Editing a minibinder against Dyella biotin carboxylase

A tryptophan on a strand of Dyella biotin carboxylase is the landmark of this site, which also takes in a proline-bearing loop and several arginines. All structures and outcomes here are computed, and none comes from a binding measurement.

Target sequence: MAESSLRSRDARRVLVYAPMGQAPGGHELSSHLWVAERLAGLLGMSYGGIGRDTERRPHGERYVVPYRTLNAREARRFGIAGPNDLFGGVVNEDFVGTKLISHGLVRPGSAAPPGWSEQFAERVIDVVLPGYAVFTPEDLRIAAARLLHEGSVRIKSPWDAGGLGQHVVASLADLEPLIEQAGPGPWLEDGFVVERNLEEVATVSVGQVALEGIRASYVGRQRLTRNHDGVWVYGGTDLLCTPGGLDTLRQLPLTGDQRLAVEQARCYHDEALQCFPNTYASRANYDVAQGRDAGGRWYSGVLEQSWRIGGASAAEVEAVGALLAHPARRAVWAATRESYDPREPVPSDAKIVFHGEDAQAGFLLKYVRTKRSAGT

Starting minibinder: FEVIDFFESKDLDDMDDEELSRLADLLEEFMQNFLEEDKDVSEEERAETQQRFEDAIEEARRRI

Backbone model:
Amino acid sequence: MAESSLRSRDARRVLVYAPMGQAPGGHELSSHLWVAERLAGLLGMSYGGIGRDTERRPHGERYVVPYRTLNAREARRFGIAGPNDLFGGVVNEDFVGTKLISHGLVRPGSAAPPGWSEQFAERVIDVVLPGYAVFTPEDLRIAAARLLHEGSVRIKSPWDAGGLGQHVVASLADLEPLIEQAGPGPWLEDGFVVERNLEEVATVSVGQVALEGIRASYVGRQRLTRNHDGVWVYGGTDLLCTPGGLDTLRQLPLTGDQRLAVEQARCYHDEALQCFPNTYASRANYDVAQGRDAGGRWYSGVLEQSWRIGGASAAEVEAVGALLAHPARRAVWAATRESYDPREPVPSDAKIVFHGEDAQAGFLLKYVRTKRSAGT
Amino acid sequence: FEVIDFFESKDLDDMDDEELSRLADLLEEFMQNFLEEDKDVSEEERAETQQRFEDAIEEARRRI
Repeated sequence: MAESSLRSRDARRVLVYAPMGQAPGGHELSSHLWVAERLAGLLGMSYGGIGRDTERRPHGERYVVPYRTLNAREARRFGIAGPNDLFGGVVNEDFVGTKLISHGLVRPGSAAPPGWSEQFAERVIDVVLPGYAVFTPEDLRIAAARLLHEGSVRIKSPWDAGGLGQHVVASLADLEPLIEQAGPGPWLEDGFVVERNLEEVATVSVGQVALEGIRASYVGRQRLTRNHDGVWVYGGTDLLCTPGGLDTLRQLPLTGDQRLAVEQARCYHDEALQCFPNTYASRANYDVAQGRDAGGRWYSGVLEQSWRIGGASAAEVEAVGALLAHPARRAVWAATRESYDPREPVPSDAKIVFHGEDAQAGFLLKYVRTKRSAGT
Repeated sequence: FEVIDFFESKDLDDMDDEELSRLADLLEEFMQNFLEEDKDVSEEERAETQQRFEDAIEEARRRI
């Protein structure tokens, strides 16, 4: 039987990778499933729901939506051979998928995991905030002491070691309880980032998505909303998207601060792919933080890479869908919203991602909208 | 909830003339798509949305 040139479907199956004990739950899992089903439609693939993490598959059977960046062993297990096989990224070592790579060590000979790159840290020094990656308690103290000279310090635990997330400290005395809470280890596998703390931070999101012969890039802004406790929390992201790679974003109207964020994200992205072997990503996001220290000095820097599905990914895939449907379009605006108020009206053109009671968040409504430019 | 809301008034203060021209052109493109494709809103909503686009475009061009 001759193969038709009009074939519209791919034989692969889209699966969400959600390993037991590490996968997101509740509304976040629902968002990943929603995005995966939408990807299946866009790619002409069947939708398979949640894939089992114990079953090895050969290449050519799956498109995977993992909840985190995969390492090379996981990629081989799932039959992932390149960026067209997943919505996310693959790295040689797990730490490469975290903020640990962004900063240099405190001194020559400092402990670091195998494959850690001083070259990368040097190449991105001007596009990240001042900071250090540390892998021992002693190096944490040294890094904090150096940065405390000029203001408060933010300490980040990329793996939530000891239940630590992020903490701001103003003195070395404030640091010691955090070290005790982190405990004896494993520091080399976990690591911490020690970074300049900024006030009144504005975040610019910069990213790209590459699906089956189409690439789209975006500049994004985060929105805030009130949660059930009246606290301002993440409330969604607006994306202004255009066809092409990160270099095409300069063609969009941008503020000076957004132009800087785009250039910093481009540098970070290109250097990461050059400095870390066997690294690739079909989805990449870079949050660029802009703010001032206590002395009023202004900073702009990439916080970290995200080579996996993220909070804005429903908007990303809707934007790609809009560009695929009308290849002449120059731009798409796409936005996610999260609302904790059941009385808040839902726009009639919104697509619902999650609507209901979440065991941890309480009532939550998540939805996505798109608007499009005219074609040329 | 339109592309207009992506840029705040203070953002325009941080755009040079080339960026403001790009903004006005982009808003025009989004407005034209809205006018061509939008059959599902009331005439009142349509006029209001069109006016919002026109005001934003005029503001960007005035600053050039």

The first candidate has asparagine in place of the binder's Phe1, an N-terminal residue resting against target Pro347 and Arg369. Predicted binding is stronger, and this becomes the working design. Asn1 makes no lasting contact, but binder Glu2 gains a salt bridge to target Arg337, and binder Ser9 a hydrogen bond to target Arg221, while some other contacts lapse. Removing the ring may let the first helix settle differently.

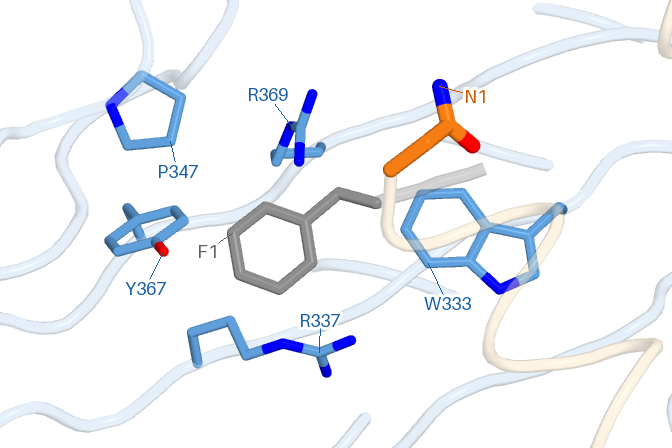
Asparagine (orange) in place of Phe1 (gray), with target residues including Trp333, Pro347 and Arg369 in blue. Dashes in these pictures mark polar contacts in a single prediction; the discussion ignores those that don't recur across predictions.

Next is tyrosine in place of Phe6, which sits in the first helix against target Asp238, Leu240 and Trp333. The edit leaves modelled affinity about the same and is not kept. Tyr6 touches the same residues, so the shared ring probably does the work.

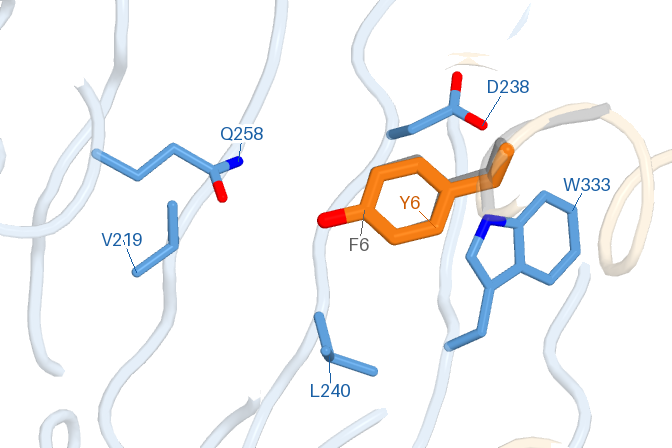
Tyrosine in place of Phe6, beside target Asp238, Leu240 and Trp333.

Phenylalanine in place of Glu29 alters a second-helix residue that pairs with target Arg330 and hydrogen-bonds to Ser373 and the Ala374 backbone. This is predicted to hinder binding severely. No reliable pose emerges, though a ring could not replace the carboxylate's polar bonds.

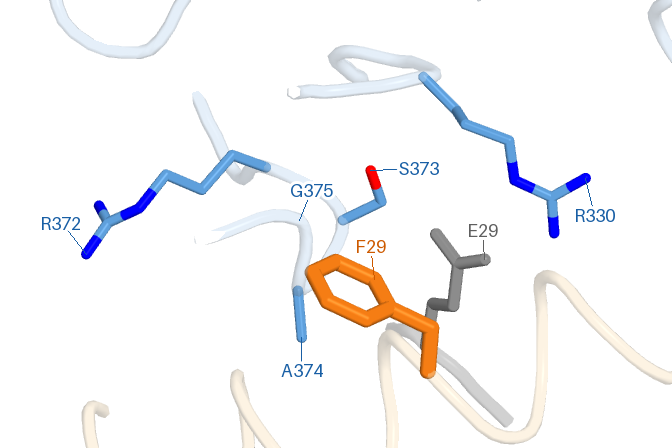
Phenylalanine in place of Glu29, overlaid on the earlier pose near target Arg330, Ser373 and Ala374.

With threonine in place of Ser9, the first-helix residue bonded to target Arg221, computed binding is lower. Thr9 has no steady partner, and binder Lys10 loses its hydrogen bonds to target Pro253 and Gln258. The branched side chain may fit this end of the helix poorly.

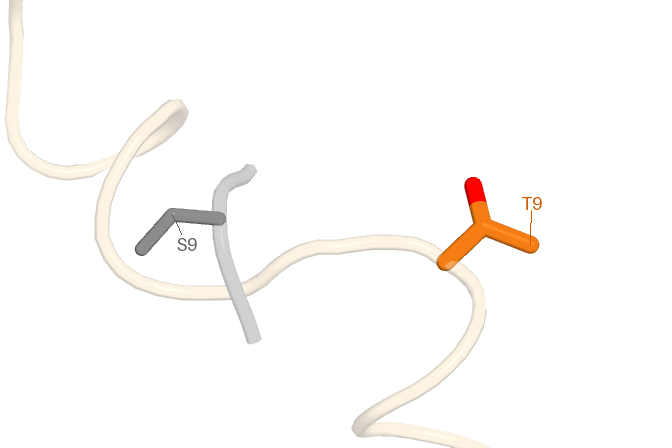
Threonine in place of Ser9, with the earlier binder overlaid on the new pose.

Another candidate has leucine in place of Arg22 and aspartate in place of Phe30, both in the second helix. Arg22 touches target Gln251 and Pro253, while Phe30 nestles among target residues including Leu240, Ala331 and Trp333. Predicted affinity is far lower, and the binder cannot be placed with confidence. Burying a charge in that nonpolar patch is plausibly costly, but the edits cannot be separated.

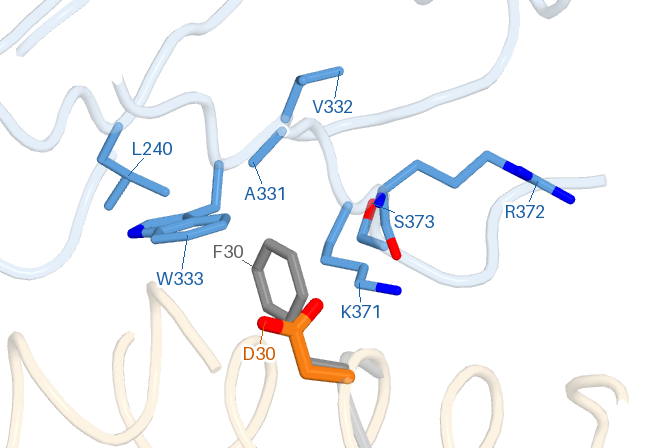
Aspartate in place of Phe30, overlaid on the earlier pose among target Leu240, Ala331 and Trp333.

Tyrosine then goes in place of both Val3, which touches target Trp333 and Lys371, and Met15, a loop residue lying along target Pro253, Leu254 and Thr255. Modelled binding is much weaker. Tyr3 meets target Trp333 and Arg372 and Tyr15 keeps the methionine's partners, but the binder shifts and its Lys10 and Asp14 lose hydrogen bonds. One or both rings may be too bulky.

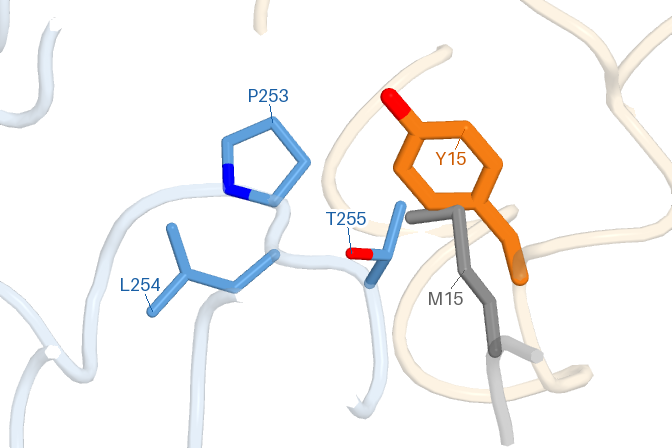
Tyrosine in place of Met15, beside target Pro253, Leu254 and Thr255.

Leucine in place of Phe7 comes with aspartate in place of Asn33. Phe7 leans on target Leu240 from the first helix, and Asn33 bonds to the target's Arg372 backbone from the second. The pair lowers predicted affinity. Leu7 only grazes Leu240, and Asp33 stays against Arg372 without the hydrogen bond. Shorter reach or the missing amide donor could be responsible.

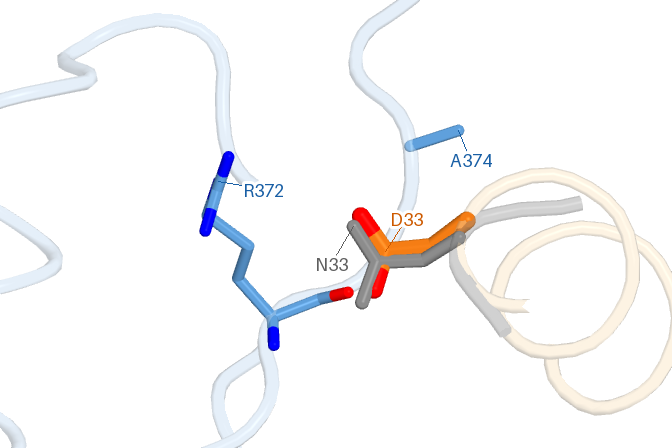
Aspartate in place of Asn33, near target Arg372 and Ala374.

Aspartate in place of Glu2 comes with threonine in place of Asn33. Glu2 touches target Trp333 and pairs with Arg337 and Arg369, while Asn33 holds the target's Arg372 backbone. Together the edits help computed binding, and both join the working design. Asp2 keeps the same partners, and Thr33 adds a hydrogen bond to the target's Ala374 backbone. The gain may come from that bond, from a shorter and less flexible acid, or from both.

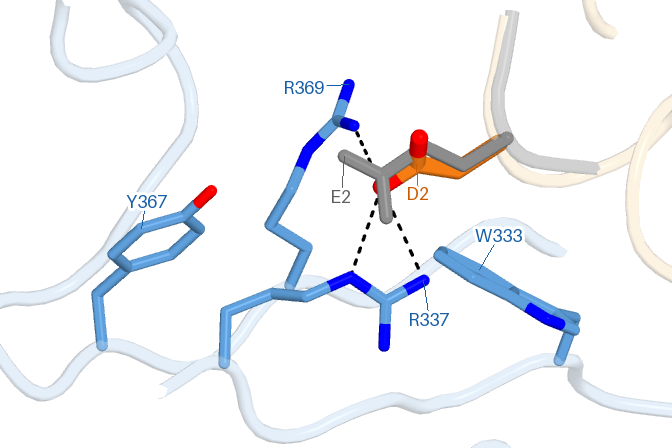
Aspartate in place of Glu2, near target Trp333, Arg337 and Arg369.

For alanine in place of Arg22, which lies against target Pro253, predicted binding is far lower. Ala22 scarcely reaches target Pro253 or Arg330, and binder Glu19 and Leu26 lose some packing. Arginine's long stem probably serves to cover the proline.

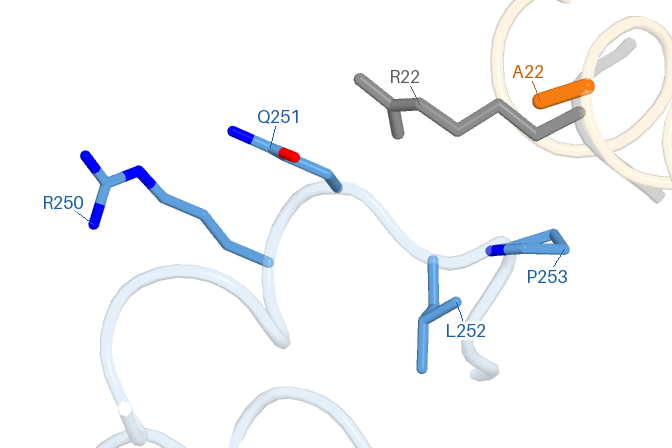
Alanine in place of Arg22, beside target Arg250 through Pro253.

Now take leucine in place of Met15, on the target's Pro253 loop, with glutamine in place of Glu19, a second-helix residue bonded to the target's Leu254 backbone and paired with Arg259. Expected affinity is far below the working design's. Leu15 misses Pro253, Gln19 trades the salt bridge for a hydrogen bond, and binder Asp14 loses bonds to the target backbone. The hold on this loop seems to loosen, though neither edit is isolated.

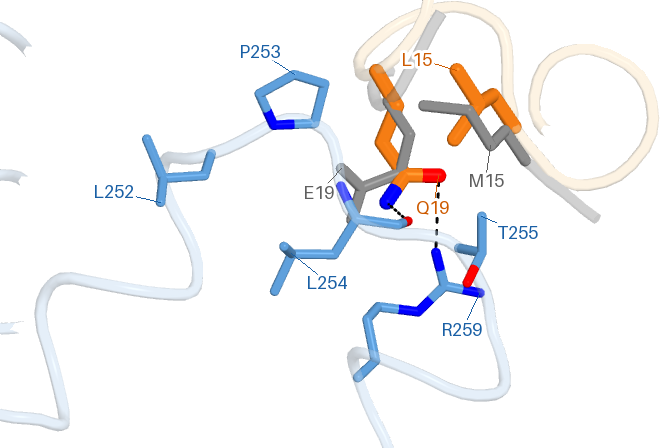
Leucine in place of Met15 and glutamine in place of Glu19, near target Pro253, Leu254 and Arg259.

Glutamate in place of Asp2 is combined with threonine in place of Val3. Both old residues touch target Trp333, with Asp2 also reaching Arg337 and Arg369, and Val3 reaching Lys371. Modelled binding strength is much lower. Glu2 retains the salt bridges, but Thr3 just brushes the tryptophan. A hydroxyl may suit that surface less than a methyl, although the longer acid could also contribute.

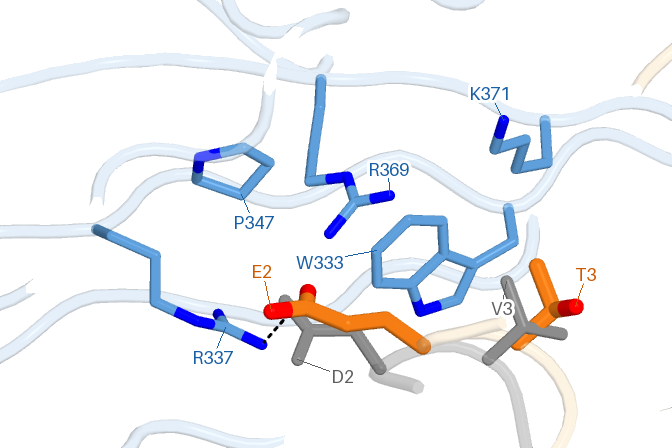
Glutamate in place of Asp2 and threonine in place of Val3, near target Trp333, Arg337, Arg369 and Lys371.

Valine in place of Ile4 changes a first-helix residue with no stable target contact. Predicted affinity holds roughly steady, and the edit is left behind. Val4 also finds no partner, which likely explains the indifference.

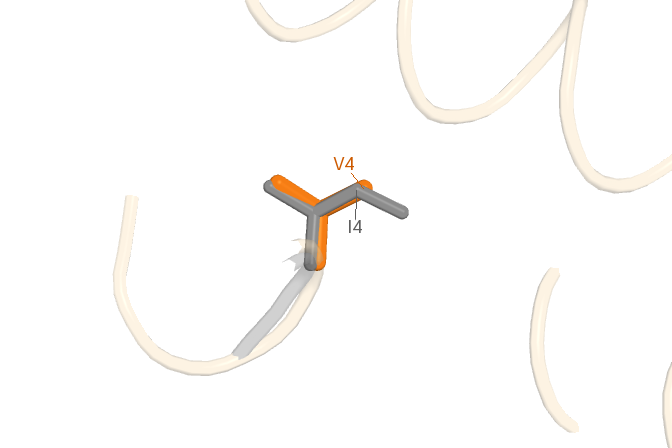
Valine in place of the binder's Ile4.

The next candidate has asparagine in place of Arg22, on target Pro253, and aspartate in place of Glu29, which bonds to target Arg330 and Ser373. The combination hinders computed binding. Asn22 still touches the proline, while Asp29 keeps its backbone bond to target Ala374 but loses the salt bridge and the Ser373 hydrogen bond. Aspartate looks too short, but the loss of arginine may matter too.

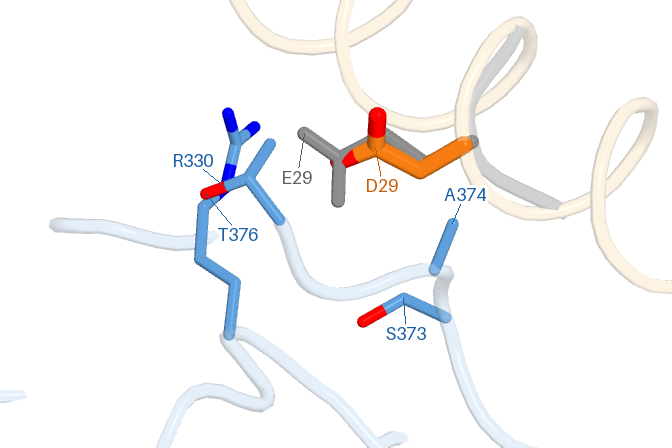
Aspartate in place of Glu29, near target Arg330, Ser373 and Ala374.

For serine in place of Glu19, the partner of target Leu254 and Arg259, predicted binding is about unchanged, and glutamate stays. Ser19 hydrogen-bonds to both, and binder Arg22 gains a bond to the target's Arg250 backbone. The salt bridge thus seems dispensable when other polar bonds stand in.

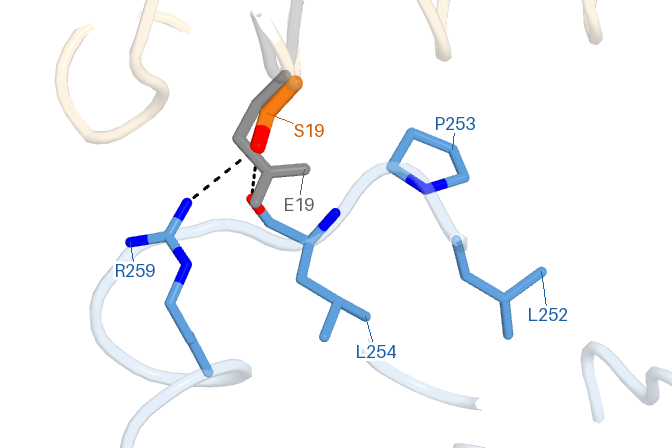
Serine in place of Glu19, near target Leu254 and Arg259.

Tryptophan in place of Met15 is paired with phenylalanine in place of second-helix Leu23, both old residues touching target Pro253. Modelled affinity is far lower. The rings keep the same partners, but binder Lys10 loses its hydrogen bonds and Asp14 comes off target Thr255. Extra bulk may push the binder's loop away.

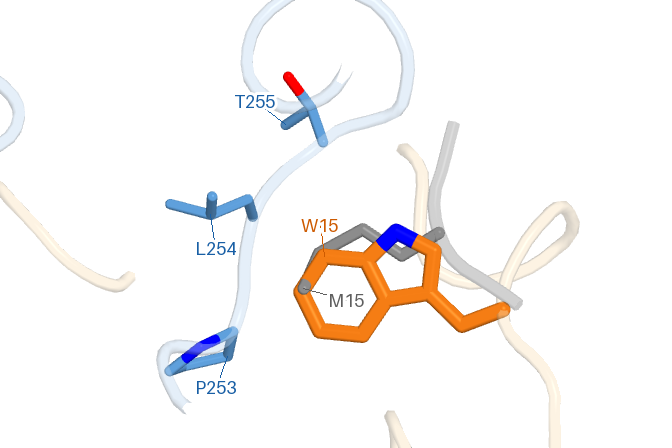
Tryptophan in place of Met15, beside target Pro253, Leu254 and Thr255.

Lysine in place of Glu19 reverses the charge facing target Leu254 and Arg259. Predicted binding is much weaker than for the working design. Lys19 bonds to the target's Arg250 backbone instead, and binder Asp14 loses its bonds to target Gly256 and Asp257. Since neutral serine is tolerated, repulsion from Arg259 and the lost Leu254 bond are likely causes.

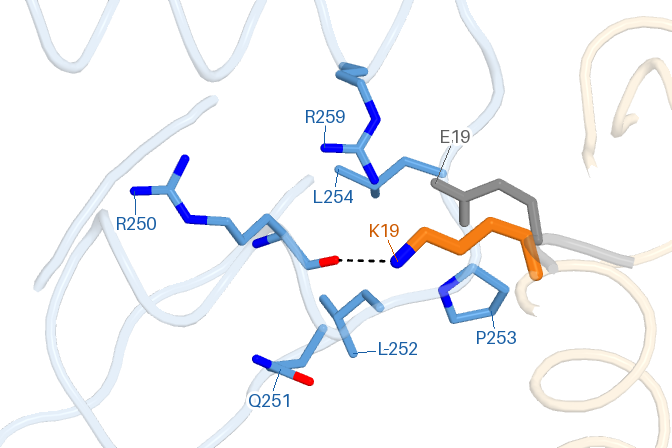
Lysine in place of Glu19, near target Arg250, Leu254 and Arg259.

Glutamine in place of Asp16 alters a loop residue that only skims target Arg259. The edit is computed to be roughly neutral for binding and is not adopted. Gln16 is just as marginal a contact, so this charge probably contributes little.

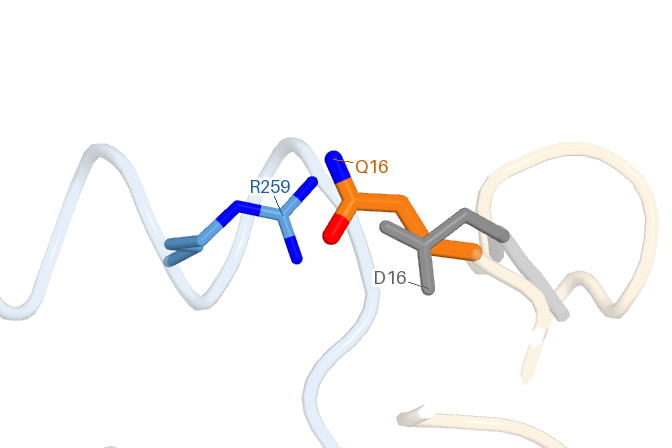
Glutamine in place of Asp16, near target Arg259.

The best design overall carries Asn1, Asp2 and Thr33, and is predicted to bind far better than the start, with a confidently modelled interface.

Final sequence: NDVIDFFESKDLDDMDDEELSRLADLLEEFMQTFLEEDKDVSEEERAETQQRFEDAIEEARRRI

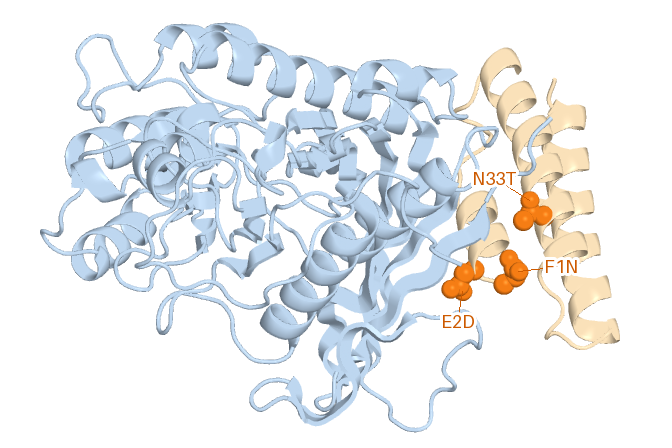
The final complex, with the target pale blue, the binder pale orange and the side chains changed from the start as orange spheres.

The predictions favor a binder that covers target Leu240 and Trp333 with nonpolar side chains: Val3, Leu26 and aromatic rings at 6, 7 and 30. Around target Pro253, they favor Met15, Leu23 and the long Arg22, with binder Lys10 and Asp14 left free to hydrogen-bond. At the rim, they prefer asparagine to phenylalanine at 1, along with aspartate at 2 and glutamate at 29 facing target arginines, serine at 9, threonine at 33, and glutamate or serine at 19.

The single edits to avoid, by these predictions, are threonine at 9, lysine at 19, alanine at 22 and phenylalanine at 29. Rings at 3, 15 or 23, threonine at 3, leucine at 7 or 15, and aspartate at 29, 30 or 33 also look unfavorable, though that evidence comes only from paired edits.